# Minibinder substitutions against a DUF1987 domain-containing protein

The target was a DUF1987 domain-containing protein from Crenobacter sp. SG2303.

Target sequence: MQNVYLAATSATPEVDFRFDSHRMSLKGESYPENAQAFYGPLLDAVGSYLAACRGANIQIDVQLAYFNSSSTKLLMSLFEQFNQAALAGNHVVVNWFHDEEDDTILEFGEEIAEDYPALELLTQALV

Starting minibinder: MTKEEIMARMLELEEIISETGDEELFAEFEDLYDEYSEILEENGESTYESRHVKDGLFARTYALYLRQQKKKAAAAQ

Backbone model:
């Protein structure tokens, strides 16, 4: 499993998946014209990485100030994969970053925590 | 429908979908979301704030819809 780095664009977040250290991040905003083309390869890479994890301590930092509907669907697929990995015996921490005044982003993170209870989702207010 | 009427209907649908997971109503919600988005683009009103409102509503509605779909699948087992 090779690490994945994608620089942010005006429409897509920075992706920094350091599989060798079990640390991943998404940072920026997400409204790609073709969300499947952007996220599909990332979901495949994460899926292959998680399939090889055995009792790992996994951390993903999600700092998305905005994401559109198609990105939402693909993010939910990503969290489903992490939740399955947690159920399989890994310790999965999700750091969910939100602007202090952004109740919408915060509330979605809380919804993810309810839907994927095997994850340790921690909300992180940005100051 | 006006932009305001579409949003009012989407809010109504979100409430019902969150309780029921009704697939036909979620399909209607998705159609309204697309129409709303198109109106914003055509009117030059696709701003950070307007995108945040509609996509936040979409994200919440989709998450609750999936929750209901999972409950239905588990009950059918």
């Amino acid at each position: 499993m090779q690490n994945v780095y994608l620089a942010a664009t005006s429409a897509t977040p920075e992706v920094d998946f350091r599989f060798d250290s079990h640390r991943m991040s998404l940072k920026g905003e997400s409204y790609p014209e073709n969300a499947q083309a952007f996220y599909g390869p990332l979901l495949d890479a994460v899926g292959s990485y998680l399939a090889a994890c055995r009792g790992a301590n996994i951390q993903i930092d999600v700092q998305l100030a905005y994401f559109n509907s198609s990105s939402t669907k693909l993010l939910m697929s990503l969290f489903e994969q992490f939740n399955q990995a947690a159920l399989a015996g890994n310790h999965v921490v999700v750091n969910w970053f939100h602007d202090e005044e952004d109740d919408t982003i915060l509330e979605f993170g809380e919804e993810i925590a309810e839907d994927y209870p095997a994850l340790e989702l921690l909300t992180q207010a940005l100051v | 429908m006006t932009k305001e009427e579409i949003m009012a209907r989407m809010l109504e649908l979100e409430e019902i979908i969150s309780e029921t997971g009704d697939e036909e109503l979620f399909a209607e919600f998705e159609d309204l979301y697309d129409e709303y988005s198109e109106i914003l683009e055509e009117n030059g009103e696709s701003t950070y704030e307007s995108r945040h409102v509609k996509d936040g509503l979409f994200a919440r509605t989709y998450a609750l819809y999936l929750r209901q779909q999972k409950k239905k699948a588990a009950a059918a087992q």

All structures here were computed, and the effect of each substitution was inferred from those predictions rather than measured.

## The middle of binder helix 3 and its surroundings

The first candidate combined F58L and Y62E, and predicted affinity fell sharply against the starting design, which served as the reference. In that reference, binder Phe58 lay against target Ser69 and Lys73, and binder Tyr62 against target Lys73 and Met76. The candidate could not be placed reliably on the target. Losing the aromatic rings may have stripped the cover from this target helix, though neither substitution was tested alone.

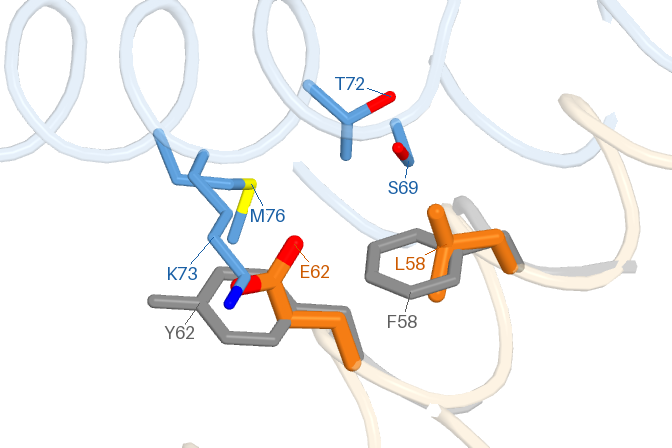
F58L and Y62E laid onto the reference pose near target Ser69, Thr72, Lys73 and Met76, with old side chains gray, new ones orange and target residues blue. Throughout, dashed lines are the polar contacts of just the one model drawn; the text goes by what most predictions agree on, which may be fewer bonds.

R51T with Y62L also lowered predicted affinity greatly. Binder Arg51 had rested on target Tyr66, a contact that a short threonine might struggle to reach, while leucine at 62 kept a hydrophobic side chain but gave up the ring. No dependable binding mode emerged, and either change could have been responsible.

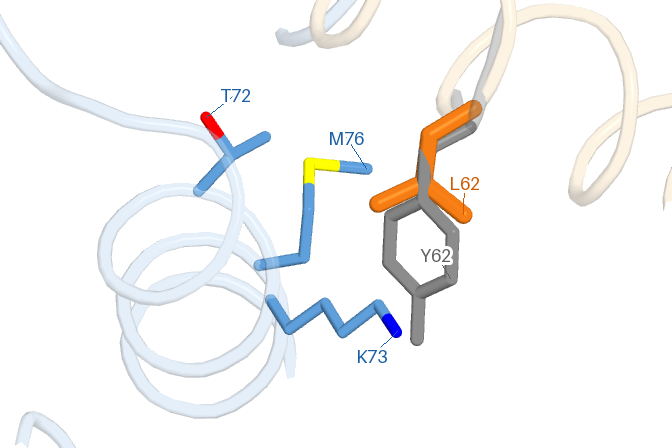
Y62L with target Thr72, Lys73 and Met76.

With A59I alone, predicted affinity dropped steeply. The methyl group of binder Ala59 had sat against target Phe108, and the isoleucine version had no trustworthy docked structure. The likely explanation was a space too tight for a larger side chain.

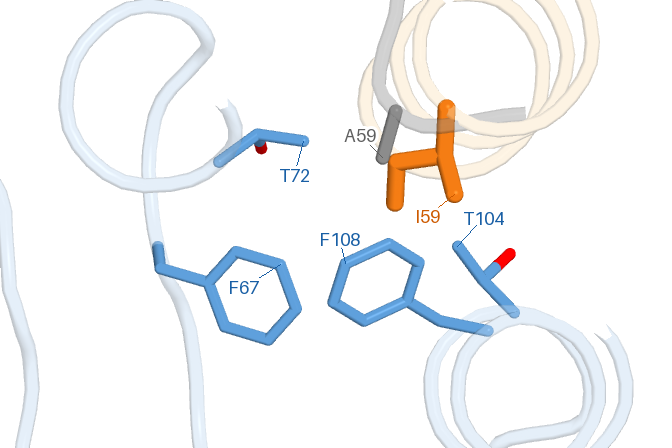
A59I with target Phe67, Thr72, Thr104 and Phe108.

Pairing D55N with G56S brought a large fall in predicted affinity. Binder Asp55 had hydrogen-bonded to target Tyr66 and the Ser69 backbone, and leaned on Tyr66 and Asn68; binder Gly56 only grazed target Thr104. Asparagine removed a charge and serine added bulk, but the candidate's placement was too uncertain to show which mattered.

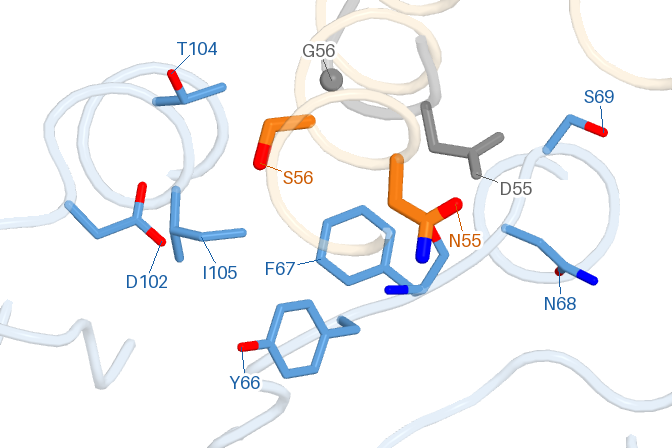
D55N and G56S with target Tyr66, Phe67, Asn68, Ser69, Asp102, Thr104 and Ile105.

The next candidate carried E14D and V53T, and its predicted affinity was far lower. Neither binder Glu14, in helix 1, nor Val53, in helix 3, had touched the target consistently, so the contacts did not explain why the complex became uncertain. An effect on the binder's own fold was possible, since aspartate and threonine are both poor helix formers.

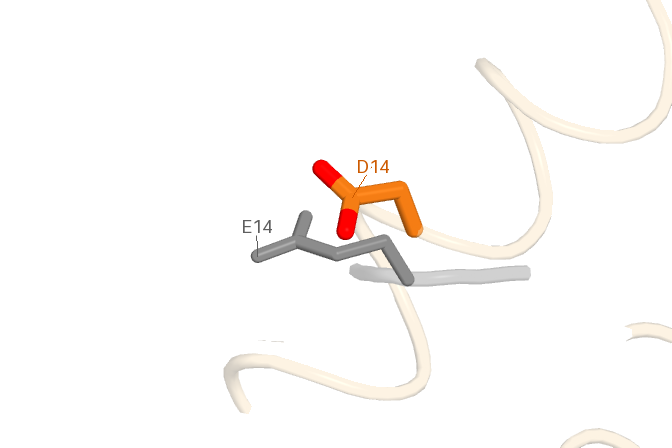
E14D laid onto the reference pose, with no target residue close enough to be drawn.

A59L together with L66F cut predicted affinity heavily. Both enlarged a hydrophobic binder residue already in contact: Ala59 with target Phe108, and Leu66 with target Met76. No convincing arrangement of the complex was found. Crowding at 59 would fit the isoleucine result, although the phenylalanine may also have contributed.

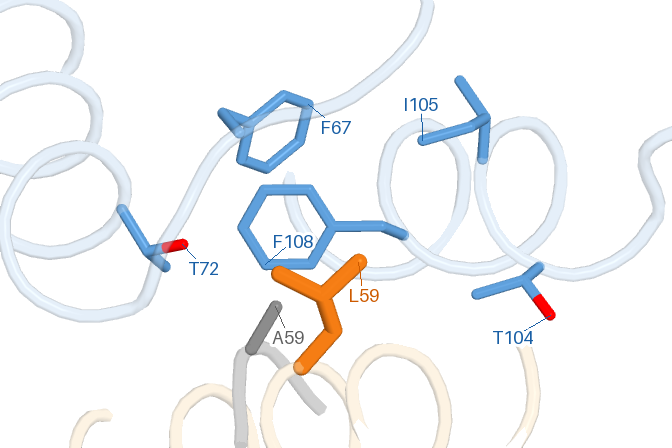
A59L with target Phe67, Thr72, Thr104, Ile105 and Phe108.

## The flanks near target Ser69 and Glu111

For Y33N with L64N, predicted affinity fell a long way. Binder Tyr33, in helix 2, had both hydrogen-bonded to target Ser69 and pressed against it, whereas asparagine kept only the bond. Binder position 64 merely brushed target Glu111 before and after, and binder Phe58 picked up target Thr72. Lost packing at 33 was a plausible cause, but the two substitutions could not be separated.

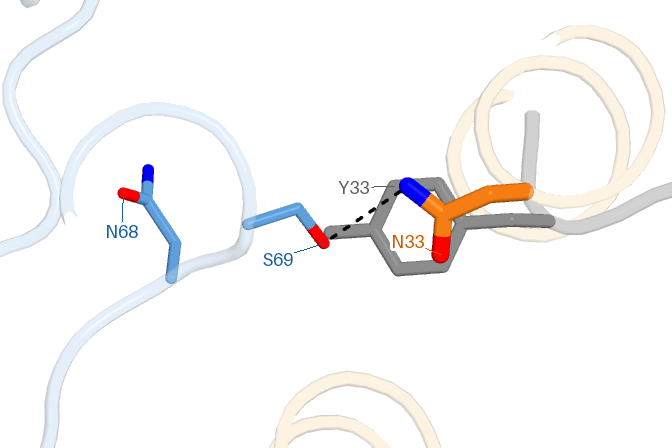
Y33N with target Asn68 and Ser69.

L64H left predicted affinity essentially unchanged, and the reference was kept. Like leucine, the binder's histidine made only glancing contact with target Glu111. A mostly uncharged imidazole apparently offered that carboxylate little more than leucine had.

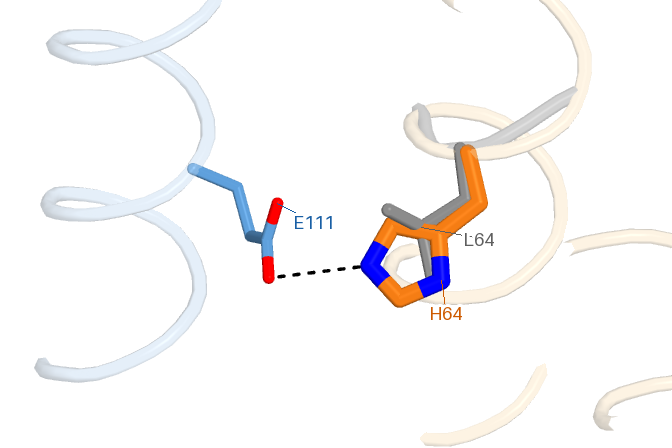
L64H with target Glu111.

Predicted affinity fell with Y33Q. The binder's glutamine hardly reached target Ser69, keeping neither the hydrogen bond nor the close fit of tyrosine. Taken with the asparagine candidate, this suggested that a flexible or short amide was a poor replacement for the ring's broad surface.

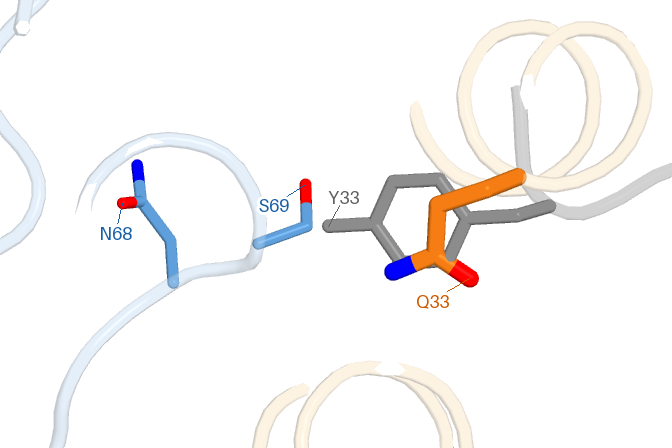
Y33Q with target Asn68 and Ser69.

## The target loops and the acidic patch

H52K raised predicted affinity, and this candidate became the reference. Binder His52 had hydrogen-bonded to target Asp102 and lain against Thr104 and Ile105. Lysine gave up that packing but formed a salt bridge with Asp102 and a hydrogen bond to the backbone of target Ala65. Its reach and positive charge probably suited a site where an acid and a backbone carbonyl were both available.

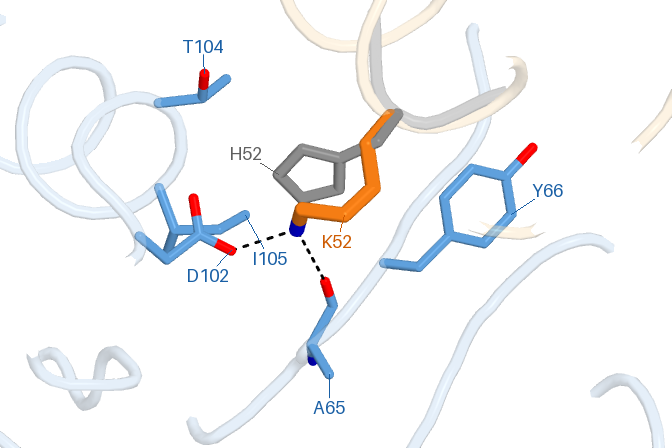
H52K with target Ala65, Tyr66, Asp102, Thr104 and Ile105.

When D55Q and L66V were added, predicted affinity rose again, and both were carried forward. Binder Asp55 had engaged target Tyr66 and Asn68, with a hydrogen bond to the tyrosine. The longer, neutral glutamine lay against Tyr66 and Thr104 and bonded to the Phe67 backbone, although that bond did not appear consistently. Binder Val66 kept the leucine's contact with target Met76.

Elsewhere, binder Lys52 settled against target Asp102 and Thr104, binder Ala63 met target Glu111, and binder Tyr33 lost its hydrogen bond to target Ser69. Helix 3 may have seated itself a little differently, but the gain could be credited only to the pair.

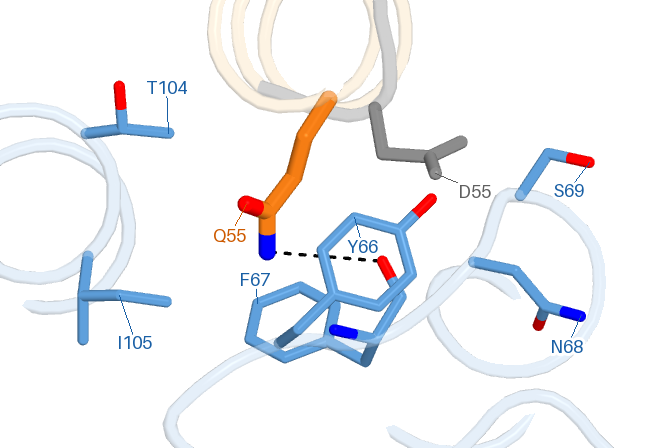
D55Q with target Tyr66, Phe67, Asn68, Ser69, Thr104 and Ile105.

L64R produced a rise in predicted affinity and was kept in the reference. Where leucine had scarcely met target Glu111, the binder's arginine lay along it and formed a salt bridge. Binder Arg67, already paired with target Glu111, Glu114 and Asp115, gained a hydrogen bond to the Glu111 backbone and closer contact with Glu114 and Asp115. Binder Lys52 lost its packing against target Asp102 but kept the salt bridge. Since histidine at 64 had made no difference, a long side chain with a full positive charge seemed to be what this acidic patch favored.

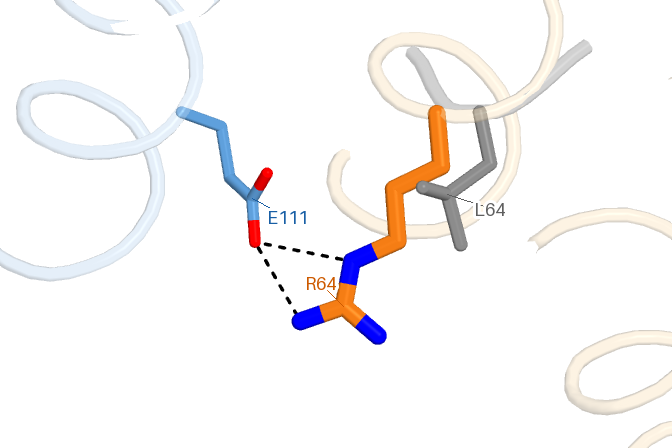
L64R with target Glu111.

## Along the contact face of helix 3

A candidate with A59L and R64N showed a steep fall in predicted affinity. Binder Leu59 reached target Phe67 and Thr72 as well as Phe108, and binder Gln55 bonded to the target Phe67 backbone. However, Asn64 lost the salt bridge and all regular contact with the target. Binder Phe58 also came away from target Lys73, and binder Arg67 lost its Glu111 backbone bond and its packing against Glu114. The leucine may have wedged the helix outward, though the missing charge could also account for the fall.

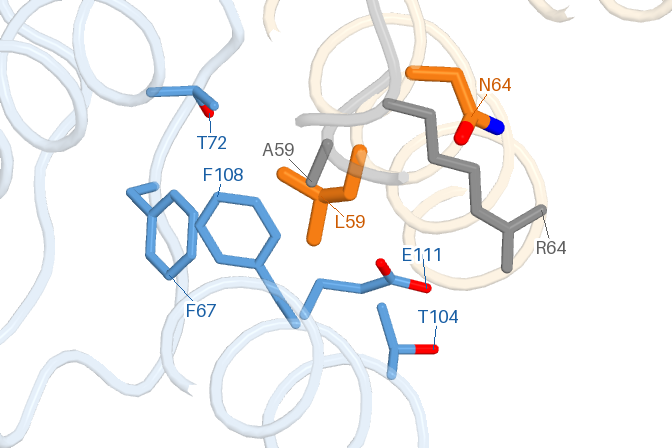
A59L and R64N with target Phe67, Thr72, Thr104, Phe108 and Glu111.

Y62M by itself sent predicted affinity far below the reference. The binder's methionine stayed against target Lys73 and reached Thr72, but no longer touched Met76. A slim, flexible chain apparently could not span Lys73 and Met76 as the flat tyrosine ring had.

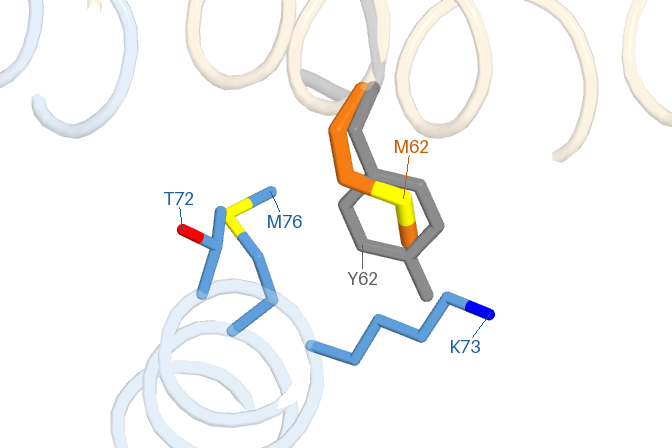
Y62M with target Thr72, Lys73 and Met76.

With Y62Q, the drop in predicted affinity was likewise large. Glutamine put a polar amide where binder Tyr62 had covered target Met76 and Lys73, and the binder's position became uncertain. Every nonaromatic residue tried at 62 had accompanied a large loss, whether charged, polar or hydrophobic, which pointed to the ring as the important feature.

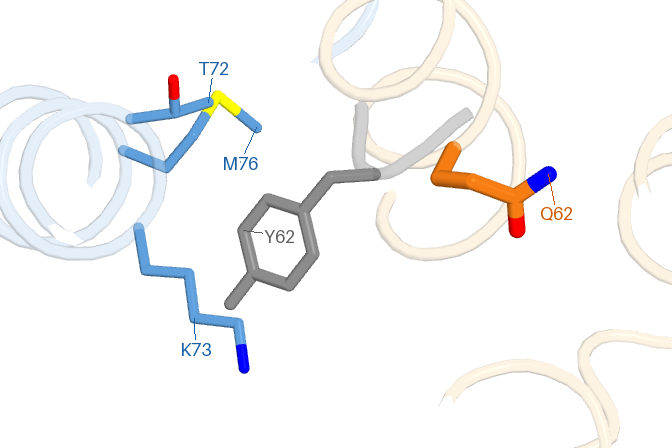
Y62Q laid onto the reference pose near target Thr72, Lys73 and Met76.

Combining R60I and R64S reduced predicted affinity substantially. Binder Arg60 had only skimmed target Glu107 and Glu111, and isoleucine made firmer contact, with Thr104 and Glu107. Ser64, however, lost the arginine's hold on Glu111. Binder Lys52 also lost its bond to the target Ala65 backbone, Gln55 its contact with target Thr104, and Arg67 its bond to the target Glu111 backbone. Removing positive charge beside an acidic surface probably outweighed the new packing, though each substitution's share was unknown.

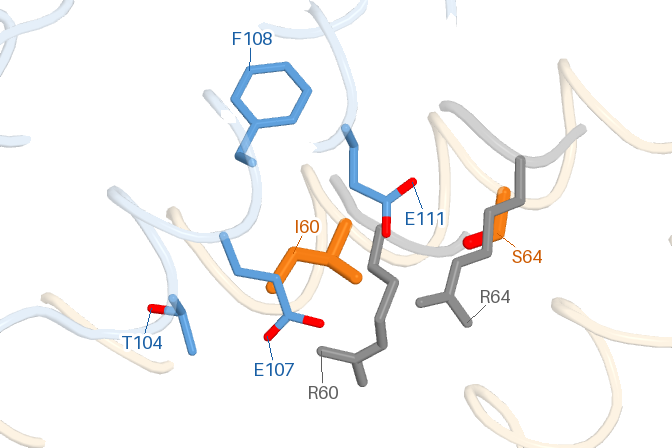
R60I and R64S with target Thr104, Glu107, Phe108 and Glu111.

Q55W led to a large fall in predicted affinity. Binder Gln55 had rested on target Tyr66 and Thr104. Tryptophan left Tyr66, lay against Phe67, Thr104, Ile105 and Phe108, and hydrogen-bonded to Thr72 and the Phe67 backbone. Binder Lys52 regained its packing against target Asp102, but farther along the helix, binder Arg67 lost its salt bridge and packing with target Glu114 and its bond to the Glu111 backbone. The bulky indole may have gained its local contacts at the cost of tilting the helix away from the acidic patch.

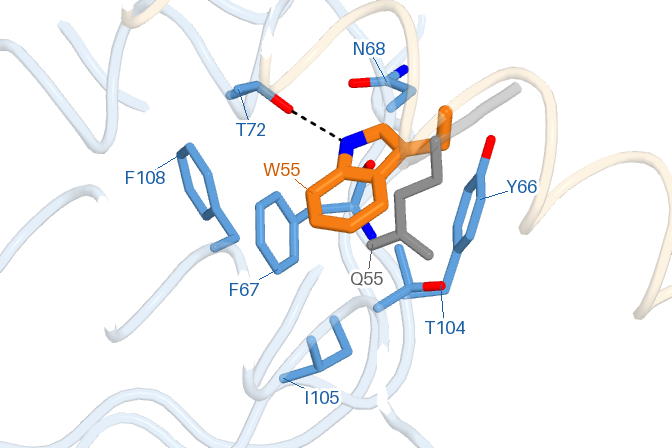
Q55W with target Tyr66, Phe67, Asn68, Thr72, Thr104, Ile105 and Phe108.

## The resulting design

The best design overall was the L64R candidate, which also carried H52K, D55Q and L66V. Its predicted affinity was far above that of the starting design, and its interface was modelled with confidence.

Final sequence: MTKEEIMARMLELEEIISETGDEELFAEFEDLYDEYSEILEENGESTYESRKVKQGLFARTYARYVRQQKKKAAAAQ

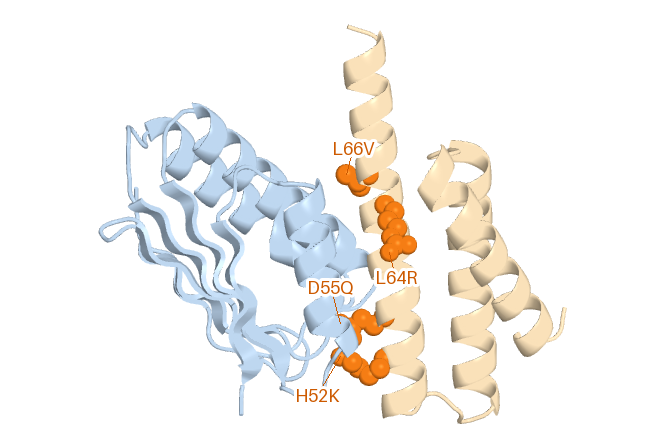
The whole final complex, with the target pale blue, the binder pale orange and the side chains that differ from the start as orange spheres.

## What the predictions favored for this target

The predictions favored a binder helix with a closely fitted hydrophobic middle and positive charge at both ends. In the middle, binder Tyr62 spanned target Lys73 and Met76, Phe58 covered target Ser69, Thr72 and Lys73, and Tyr33 lay against target Ser69. The case for keeping an aromatic ring was strongest at 62 and reasonable at 33, while Phe58 was changed only as part of a pair. Binder position 59 did best as a small alanine against target Phe108, and valine at 66 sufficed against target Met76.

At one end, the models preferred lysine at binder position 52, reaching target Asp102 and the Ala65 backbone. Glutamine at 55, introduced together with Val66, fitted against target Tyr66 and Thr104. At the other end, binder Arg64 and Arg67 complemented target Glu111, Glu114 and Asp115. Binder Lys70 paired with target Glu80, and binder Glu30 with target Lys73, though neither position was varied.

The predictions argued against nonaromatic residues at binder position 62, amides at 33, larger side chains at 59, tryptophan at 55, and trading Arg64 for a short neutral residue, although that trade was only tested alongside other changes. Extra contacts at one position did not help when contacts elsewhere along the helix were lost, and even conservative substitutions away from the interface could lower predicted affinity.